Student: Which surface of the target does the binder cover? The target is a CDI immunity protein domain-containing protein from the Chryseobacterium group, possibly just one domain, and the binder is a nanobody.

Target sequence: MDLVNFIDYLINLGKIAVMLSELNVNNESEALIVCFKDSIDLNSEISIFGIEETEGDLIFEKEGNKFVELFPLDMVQEMVEEYVNTYKGISSYEIGQRLIDYRINDA

Starting nanobody: QVQLVESGGGLVQAGGTLKLSCAASGSISNIHSMAWYRQAPGKQRELVASIYILGYIYYADSVKGRFTISKDNAENTLYLRMNSLKPEDTAVYYCKANTTLENEEFRYWGQGTQVTVSS

Backbone model:
Amino acid sequence: MDLVNFIDYLINLGKIAVMLSELNVNNESEALIVCFKDSIDLNSEISIFGIEETEGDLIFEKEGNKFVELFPLDMVQEMVEEYVNTYKGISSYEIGQRLIDYRINDA
Amino acid sequence: QVQLVESGGGLVQAGGTLKLSCAASGSISNIHSMAWYRQAPGKQRELVASIYILGYIYYADSVKGRFTISKDNAENTLYLRMNSLKPEDTAVYYCKANTTLENEEFRYWGQGTQVTVSS
């Protein structure tokens, strides 16, 4: 699942719990963090980790794989909702691009 | 480059209040997040509170409702106000900043400030 597909699930609120179950997310974690596999890119695979698994680092390795933190899941959800409410007809692709731009350039 | 310096630690009685400060020297740009961590003797370092670029705030369950994280952008200073302190809060408290550039990620740690809560 890439970031654009992930945003589609976030916009369709009834699917979030199913998506989290399918990603084997630890529901007992104090906070969930949305991460890219390998690099910050729209086509990168998304993984969700508990904050205790990332140790608060933006770049970390787990089981021989490199991950790069985007933002906490709750923050991503709030940002997606804000974009949808602010920009009439904005696509998940455009939201994804804006999230990445903000993460990289604070734009 | 960013250099982080914590202050405001000390000895306080249980139930007391302290305010920790983390002053950043140099230019702080492209901040992803700032956080407070703590480490008690013989324990692993644990996250206490985080603040993200849009003001999203996370607290560890052990401090929620008692501690408040805040950031003063004009002074480039991160704060932790600690109320209702308990002996279990005794630790060295560290400030952390994570910054991003297009192709590089940087992390900065302060040297820590001791907080001791007596019964």

Tutor: It covers a hydrophobic patch around the target's Leu58, Phe71, Pro72, Met75 and Tyr102, with charged residues such as Asp57 and Arg103 alongside. Numbering is sequential along each chain, not by an antibody scheme. All structures and binding effects here are computed, not measured.

Student: Taking that design as the baseline, what does leucine in place of Tyr56, in CDR2, do?

Tutor: It ranks lower. The tyrosine lies against the target's Asp74 and Met75, while the leucine variant cannot be placed reliably. A flat ring may suit that helix surface better than a branched chain.

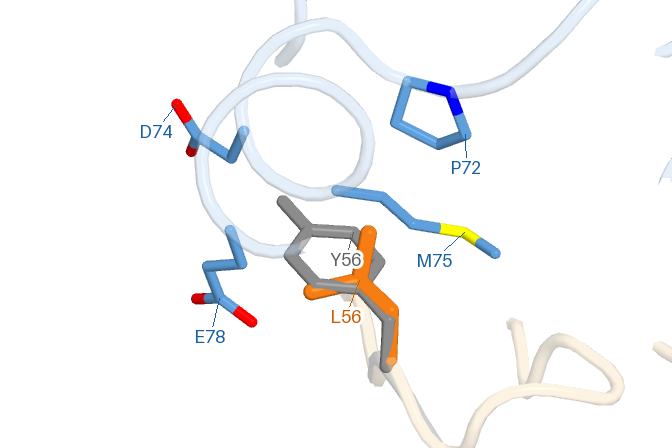
Leucine in place of Tyr56, laid onto the earlier pose near the target's Asp74 and Met75, with the old side chain gray, the new one orange and target residues blue. Each close-up shows one of several predicted models, with close polar atoms joined by dashes; only those that persist from model to model count as bonds in the text.

Student: And arginine in place of Leu54, in the same loop?

Tutor: Predicted affinity rises sharply. Leucine touches the target's Tyr102; arginine keeps that contact, reaches Met75 and Met79, and forms a salt bridge with Glu82. Its long hydrocarbon stem suits the methionines, and its charged tip suits the acid. Nearby, the binder's Asn30 gains a hydrogen bond to the backbone of the target's Asn105. Arg54 joins the baseline.

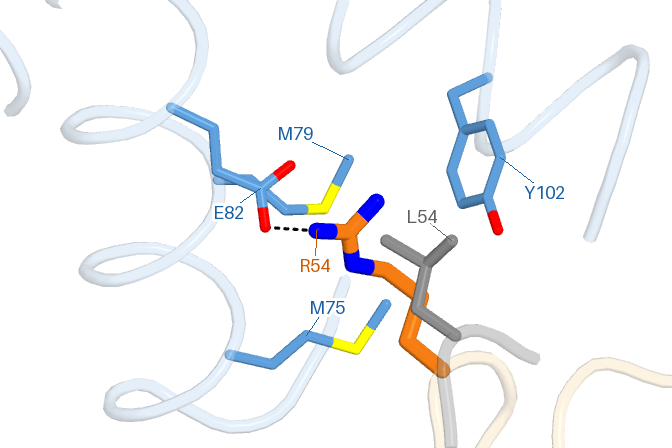
Arginine in place of Leu54, with the target's Met75, Met79, Glu82 and Tyr102.

Student: What about leucine in place of Ile31 in CDR1, together with arginine in place of Tyr52 and serine in place of Tyr56 in CDR2?

Tutor: That trial ranks far lower, with no trustworthy pose. Ile31 only grazes the target, but Tyr52 meets its Glu69 and Pro72, and Tyr56 its Asp74. Losing both rings is a plausible cause, though the substitutions cannot be judged separately.

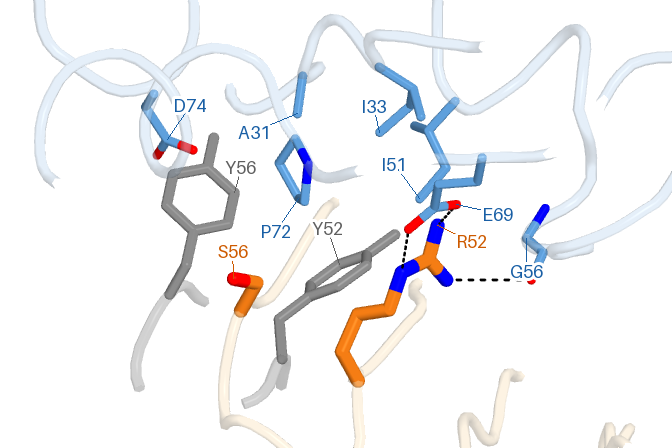
Arginine in place of Tyr52 and serine in place of Tyr56, near the target's Glu69, Pro72 and Asp74.

Student: Suppose aspartate goes in place of Asn30 in CDR1, with threonine in place of Asn98 and glutamine in place of Asn103 in CDR3?

Tutor: The combination is predicted to diminish binding greatly, and its placement is uncertain. In the baseline, Asn30 and Asn98 hydrogen-bond to the target's backbone at Asn105 and Gly56 respectively, while Asn103 hardly makes contact. Disturbing either bond could matter.

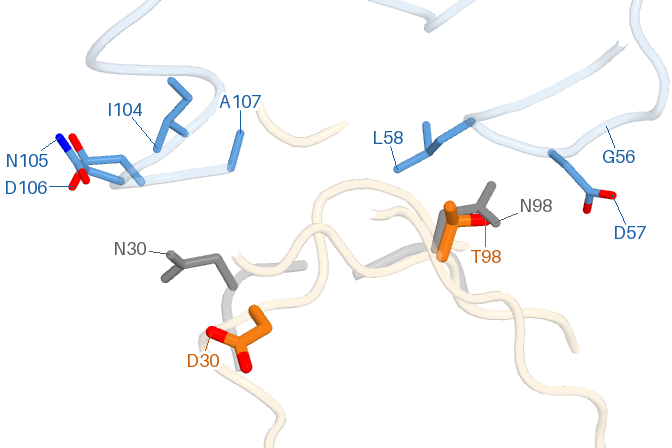
Aspartate in place of Asn30 and threonine in place of Asn98, laid onto the earlier pose near the target's Gly56, Leu58, Asn105 and Asp106.

Student: How does asparagine in place of His32, in CDR1, fare?

Tutor: Predicted affinity falls. Histidine nestles among the target's Leu58, Glu69, Phe71, Arg103 and Ala107 and bonds to the Leu70 backbone. Asparagine bonds to the Arg103 backbone instead and loses Glu69 and Phe71, so it probably fills the site less well.

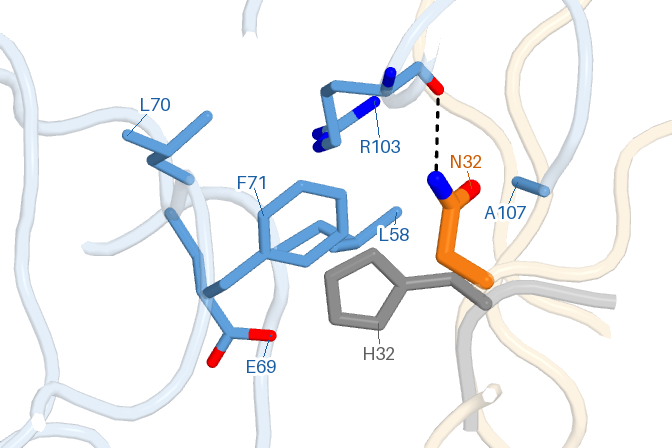
Asparagine in place of His32, with the target's Leu58, Leu70, Phe71 and Arg103.

Student: And glycine in place of Asn30?

Tutor: It ranks lower. Asparagine bonds to the target's Asn105 and rests against Asp106 and Ala107, at the end of the chain. Glycine offers only a backbone hydrogen bond to Asp106, and the binder's His32, Ile53 and Thr100 lose contacts with Ala107. The side chain seems to help secure that tail.

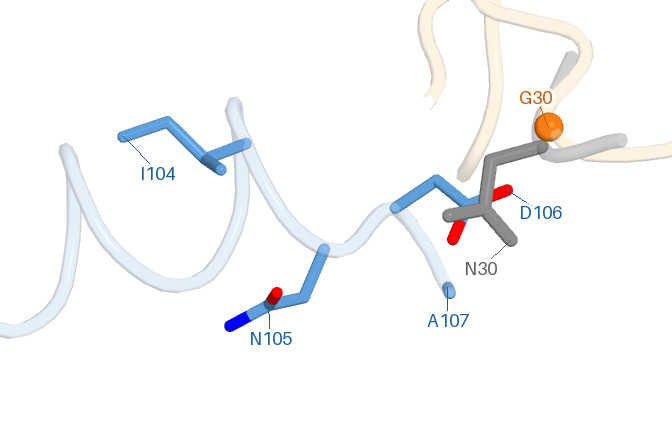
Glycine in place of Asn30, with the target's Asn105, Asp106 and Ala107.

Student: What does threonine in place of Asn30 do?

Tutor: Predicted affinity falls steeply, and no dependable pose emerges. Threonine is polar too, but shorter and branched near the backbone, so it may be unable to reproduce the amide's bond to the target's Asn105.

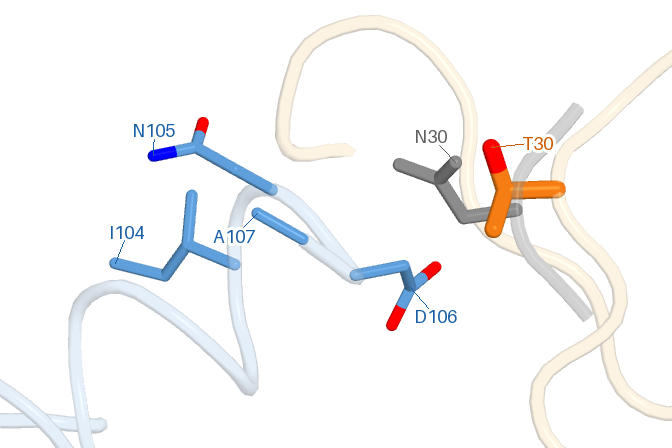
Threonine in place of Asn30, near the target's Asn105, Asp106 and Ala107.

Student: Back in CDR2, what about proline in place of Tyr52?

Tutor: The variant ranks far lower and has no convincing placement. Proline lacks the hydroxyl to bond with the target's Glu69 and the aromatic face to cover Pro72. It may also distort the loop.

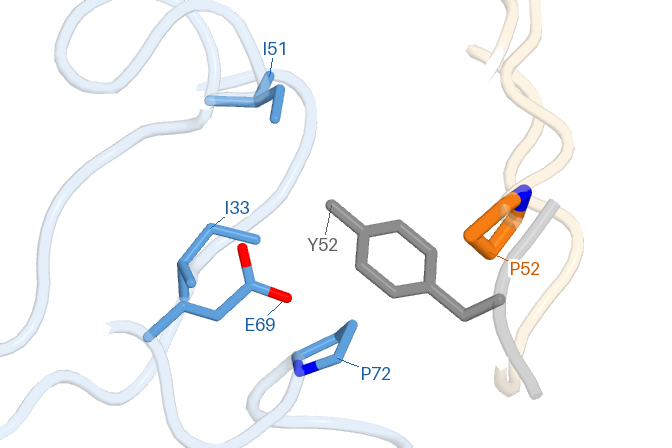
Proline in place of Tyr52, near the target's Glu69 and Pro72.

Student: And leucine in place of Asn98, in CDR3?

Tutor: That is predicted to diminish binding severely, leaving the pose unresolved. Asparagine touches the target's Leu58 and bonds to the Gly56 backbone. Leucine is similar in size, but its side chain cannot make that bond, which suggests that shape alone is insufficient.

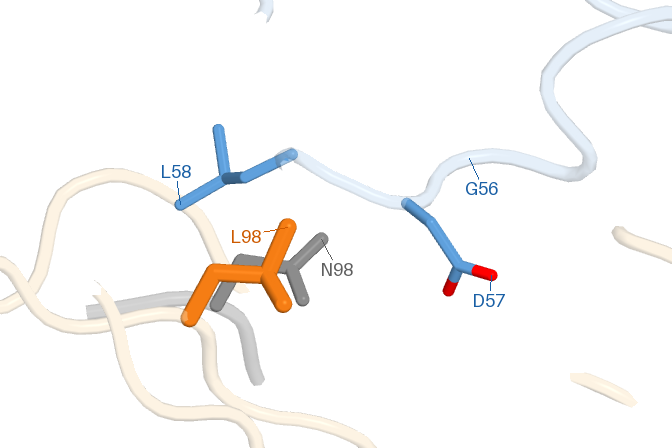
Leucine in place of Asn98, near the target's Gly56, Asp57 and Leu58.

Student: What happens with isoleucine in place of His32?

Tutor: It ranks lower. Isoleucine retains the target's Arg103 and Ala107 but loses Leu58, Glu69, Phe71 and the bond to Leu70. Neither it nor asparagine reaches Phe71, hinting that the site prefers a ring.

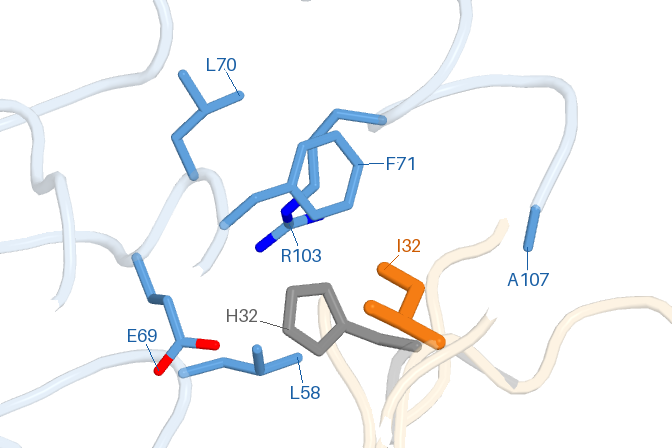
Isoleucine in place of His32, with the target's Leu58, Phe71, Arg103 and Ala107.

Student: How about valine in place of Tyr58, in CDR2?

Tutor: It is predicted to boost binding. Tyrosine touches the target's Ala31, while valine touches both Ala31 and Glu30, although the binder's Tyr52 loses its bond to Glu69. A compact side chain may fit this loop better, but the contacts explain the gain only partly. Val58 is carried forward with Arg54.

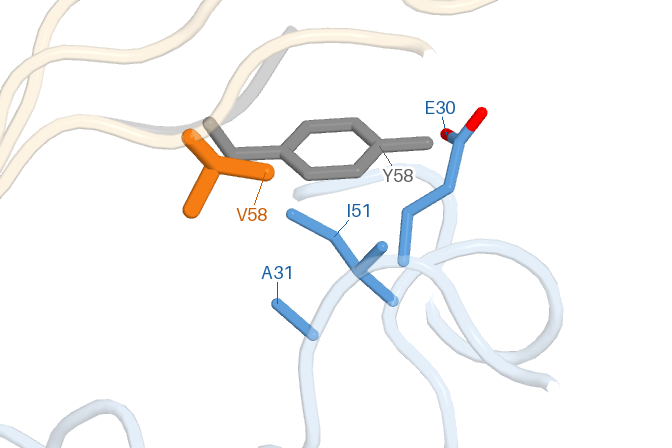
Valine in place of Tyr58, with the target's Glu30, Ala31 and Ile51.

Student: What of serine in place of Val58 and lysine in place of Tyr59, plus methionine in place of Glu105 in CDR3?

Tutor: Predicted affinity falls a long way, and the complex cannot be modelled with confidence. Tyr59 only brushes the target's Glu30. However, serine gives up valine's hydrophobic surface beside Ala31, and methionine cannot keep Glu105's salt bridge to the target's Arg103. Their shares of the loss are unknown.

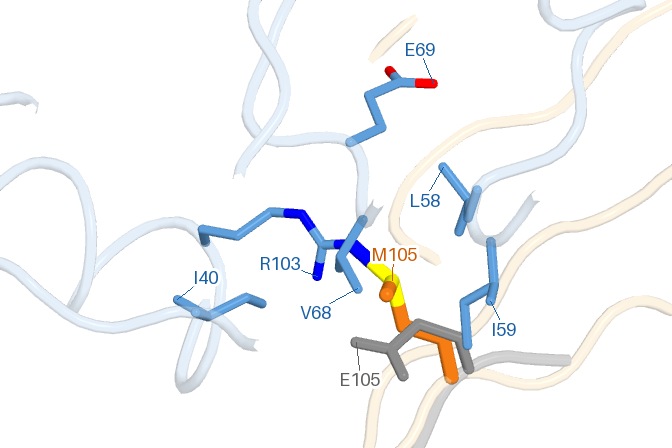
Methionine in place of Glu105, near the target's Leu58, Ile59 and Arg103.

Student: And tyrosine in place of Phe106, in CDR3?

Tutor: It ranks lower. Neither residue makes lasting contact with the target, so the contacts do not explain this result.

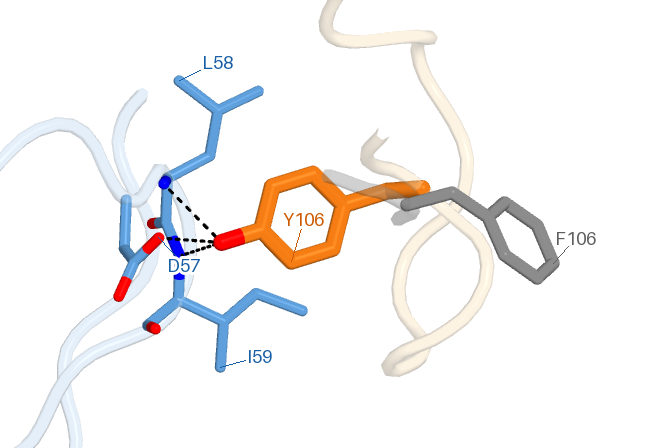
Tyrosine in place of Phe106, with the target's Asp57, Leu58 and Ile59.

Student: What does leucine in place of Glu105 do?

Tutor: Predicted affinity falls. Like glutamate, leucine rests against the target's Leu58 and Ile59, but the salt bridge to Arg103 disappears. The negative charge therefore appears useful despite those hydrophobic neighbours.

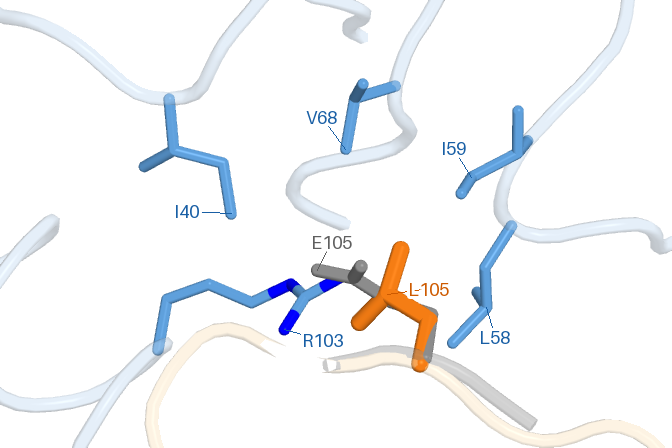
Leucine in place of Glu105, with the target's Leu58, Ile59 and Arg103.

Student: And phenylalanine in place of His32?

Tutor: It ranks about level, so histidine stays. Phenylalanine touches the target's Leu58, Glu69, Phe71, Arg103 and Ala107, as histidine does, without bonding to Leu70. Elsewhere, the binder's Arg45 gains a salt bridge to Glu55, while its Lys96 loses a bond to Gly56. Beside the asparagine and isoleucine results, this suggests that the ring matters more than its hydrogen bond.

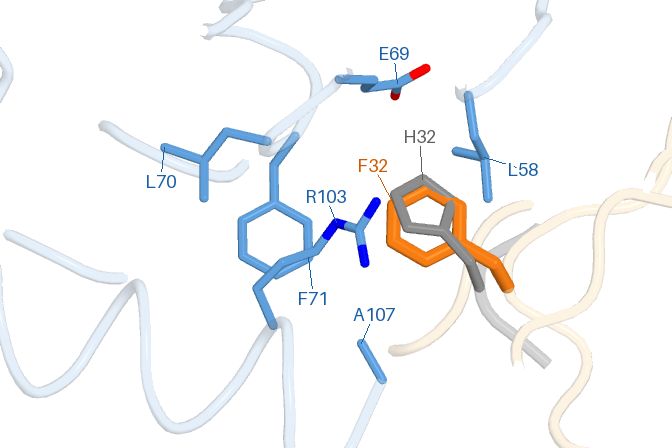
Phenylalanine in place of His32, with the target's Leu58, Glu69, Phe71 and Arg103.

Student: What happens with leucine back in place of Arg54?

Tutor: The reversal is predicted to diminish binding greatly. This time leucine touches the target's Met75, Met79 and Tyr102, just as arginine does, but cannot pair with Glu82. That points to the salt bridge as arginine's main advantage.

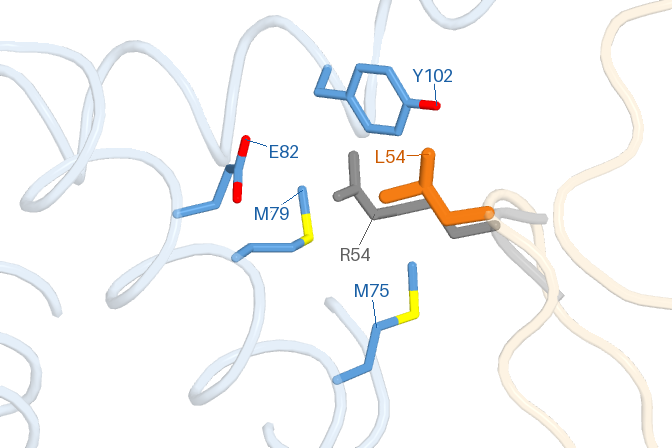
Leucine in place of Arg54, with the target's Met75, Met79, Glu82 and Tyr102.

Student: How about tryptophan in place of Tyr52 and phenylalanine in place of Tyr56, with lysine in place of Arg107 in CDR3?

Tutor: Together they rank higher. Where Tyr52 touches only the target's Pro72, tryptophan also reaches Ile33, Ile51 and Met75 and bonds to Glu69. Phe56 keeps the contacts with Pro72, Asp74 and Met75 but loses tyrosine's hydrogen bond to Asp74. Lys107 preserves the salt bridge to Asp57. The larger ring's hydrophobic coverage is a plausible explanation, but no trial isolates it. All three enter the baseline.

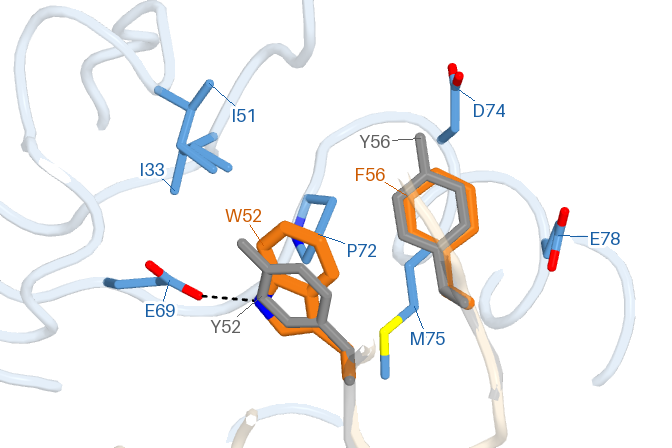
Tryptophan in place of Tyr52 and phenylalanine in place of Tyr56, with the target's Ile33, Ile51, Glu69, Pro72, Asp74 and Met75.

Student: And glutamine in place of Asn98?

Tutor: Predicted affinity falls. Glutamine touches the target's Asp57 and Leu58 but misses the Gly56 backbone, and the binder's Lys96 loses its bond there too. With the leucine result, this suggests that both the amide and its reach matter.

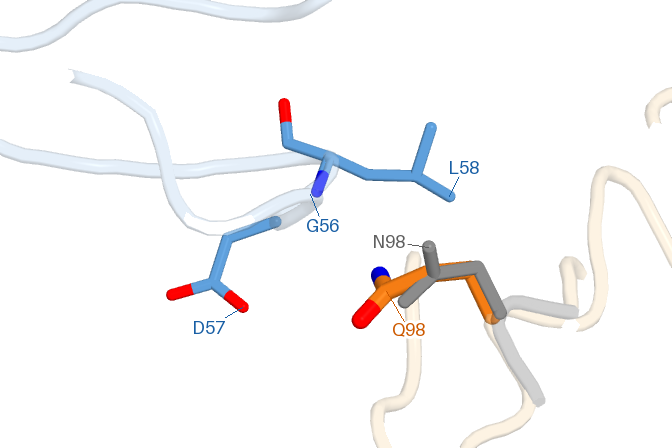
Glutamine in place of Asn98, with the target's Gly56, Asp57 and Leu58.

Student: Which design is best overall, then?

Tutor: The one carrying Trp52, Arg54, Phe56, Val58 and Lys107. It ranks far higher than the start, and its predicted interface is confident.

Final nanobody: QVQLVESGGGLVQAGGTLKLSCAASGSISNIHSMAWYRQAPGKQRELVASIWIRGFIVYADSVKGRFTISKDNAENTLYLRMNSLKPEDTAVYYCKANTTLENEEFKYWGQGTQVTVSS

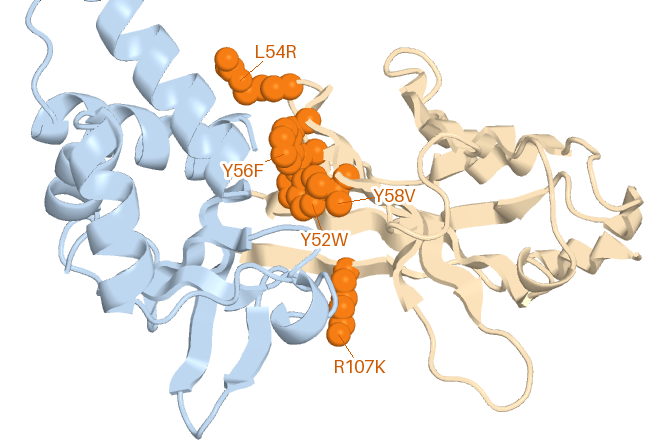
The whole final complex, with the target pale blue, the binder pale orange and side chains that differ from the start as orange spheres.

Student: What does this target want from a binder?

Tutor: The predictions favor charges matched to the target's: arginine at binder position 54 for Glu82 and glutamate at 105 for Arg103, with the lysines at 96 and 107 also pairing with Asp57. They favor a ring at 32 beside the target's Phe71, aromatics at 52 and 56 over its Pro72 and Met75, and compact valine at 58. Asparagine is preferred at 30 and 98, where it bonds to the target's backbone. By these predictions, avoid trading the charges at 54 and 105 for hydrophobic side chains, removing the rings at 32, 52 or 56, or replacing either asparagine, even with a close relative.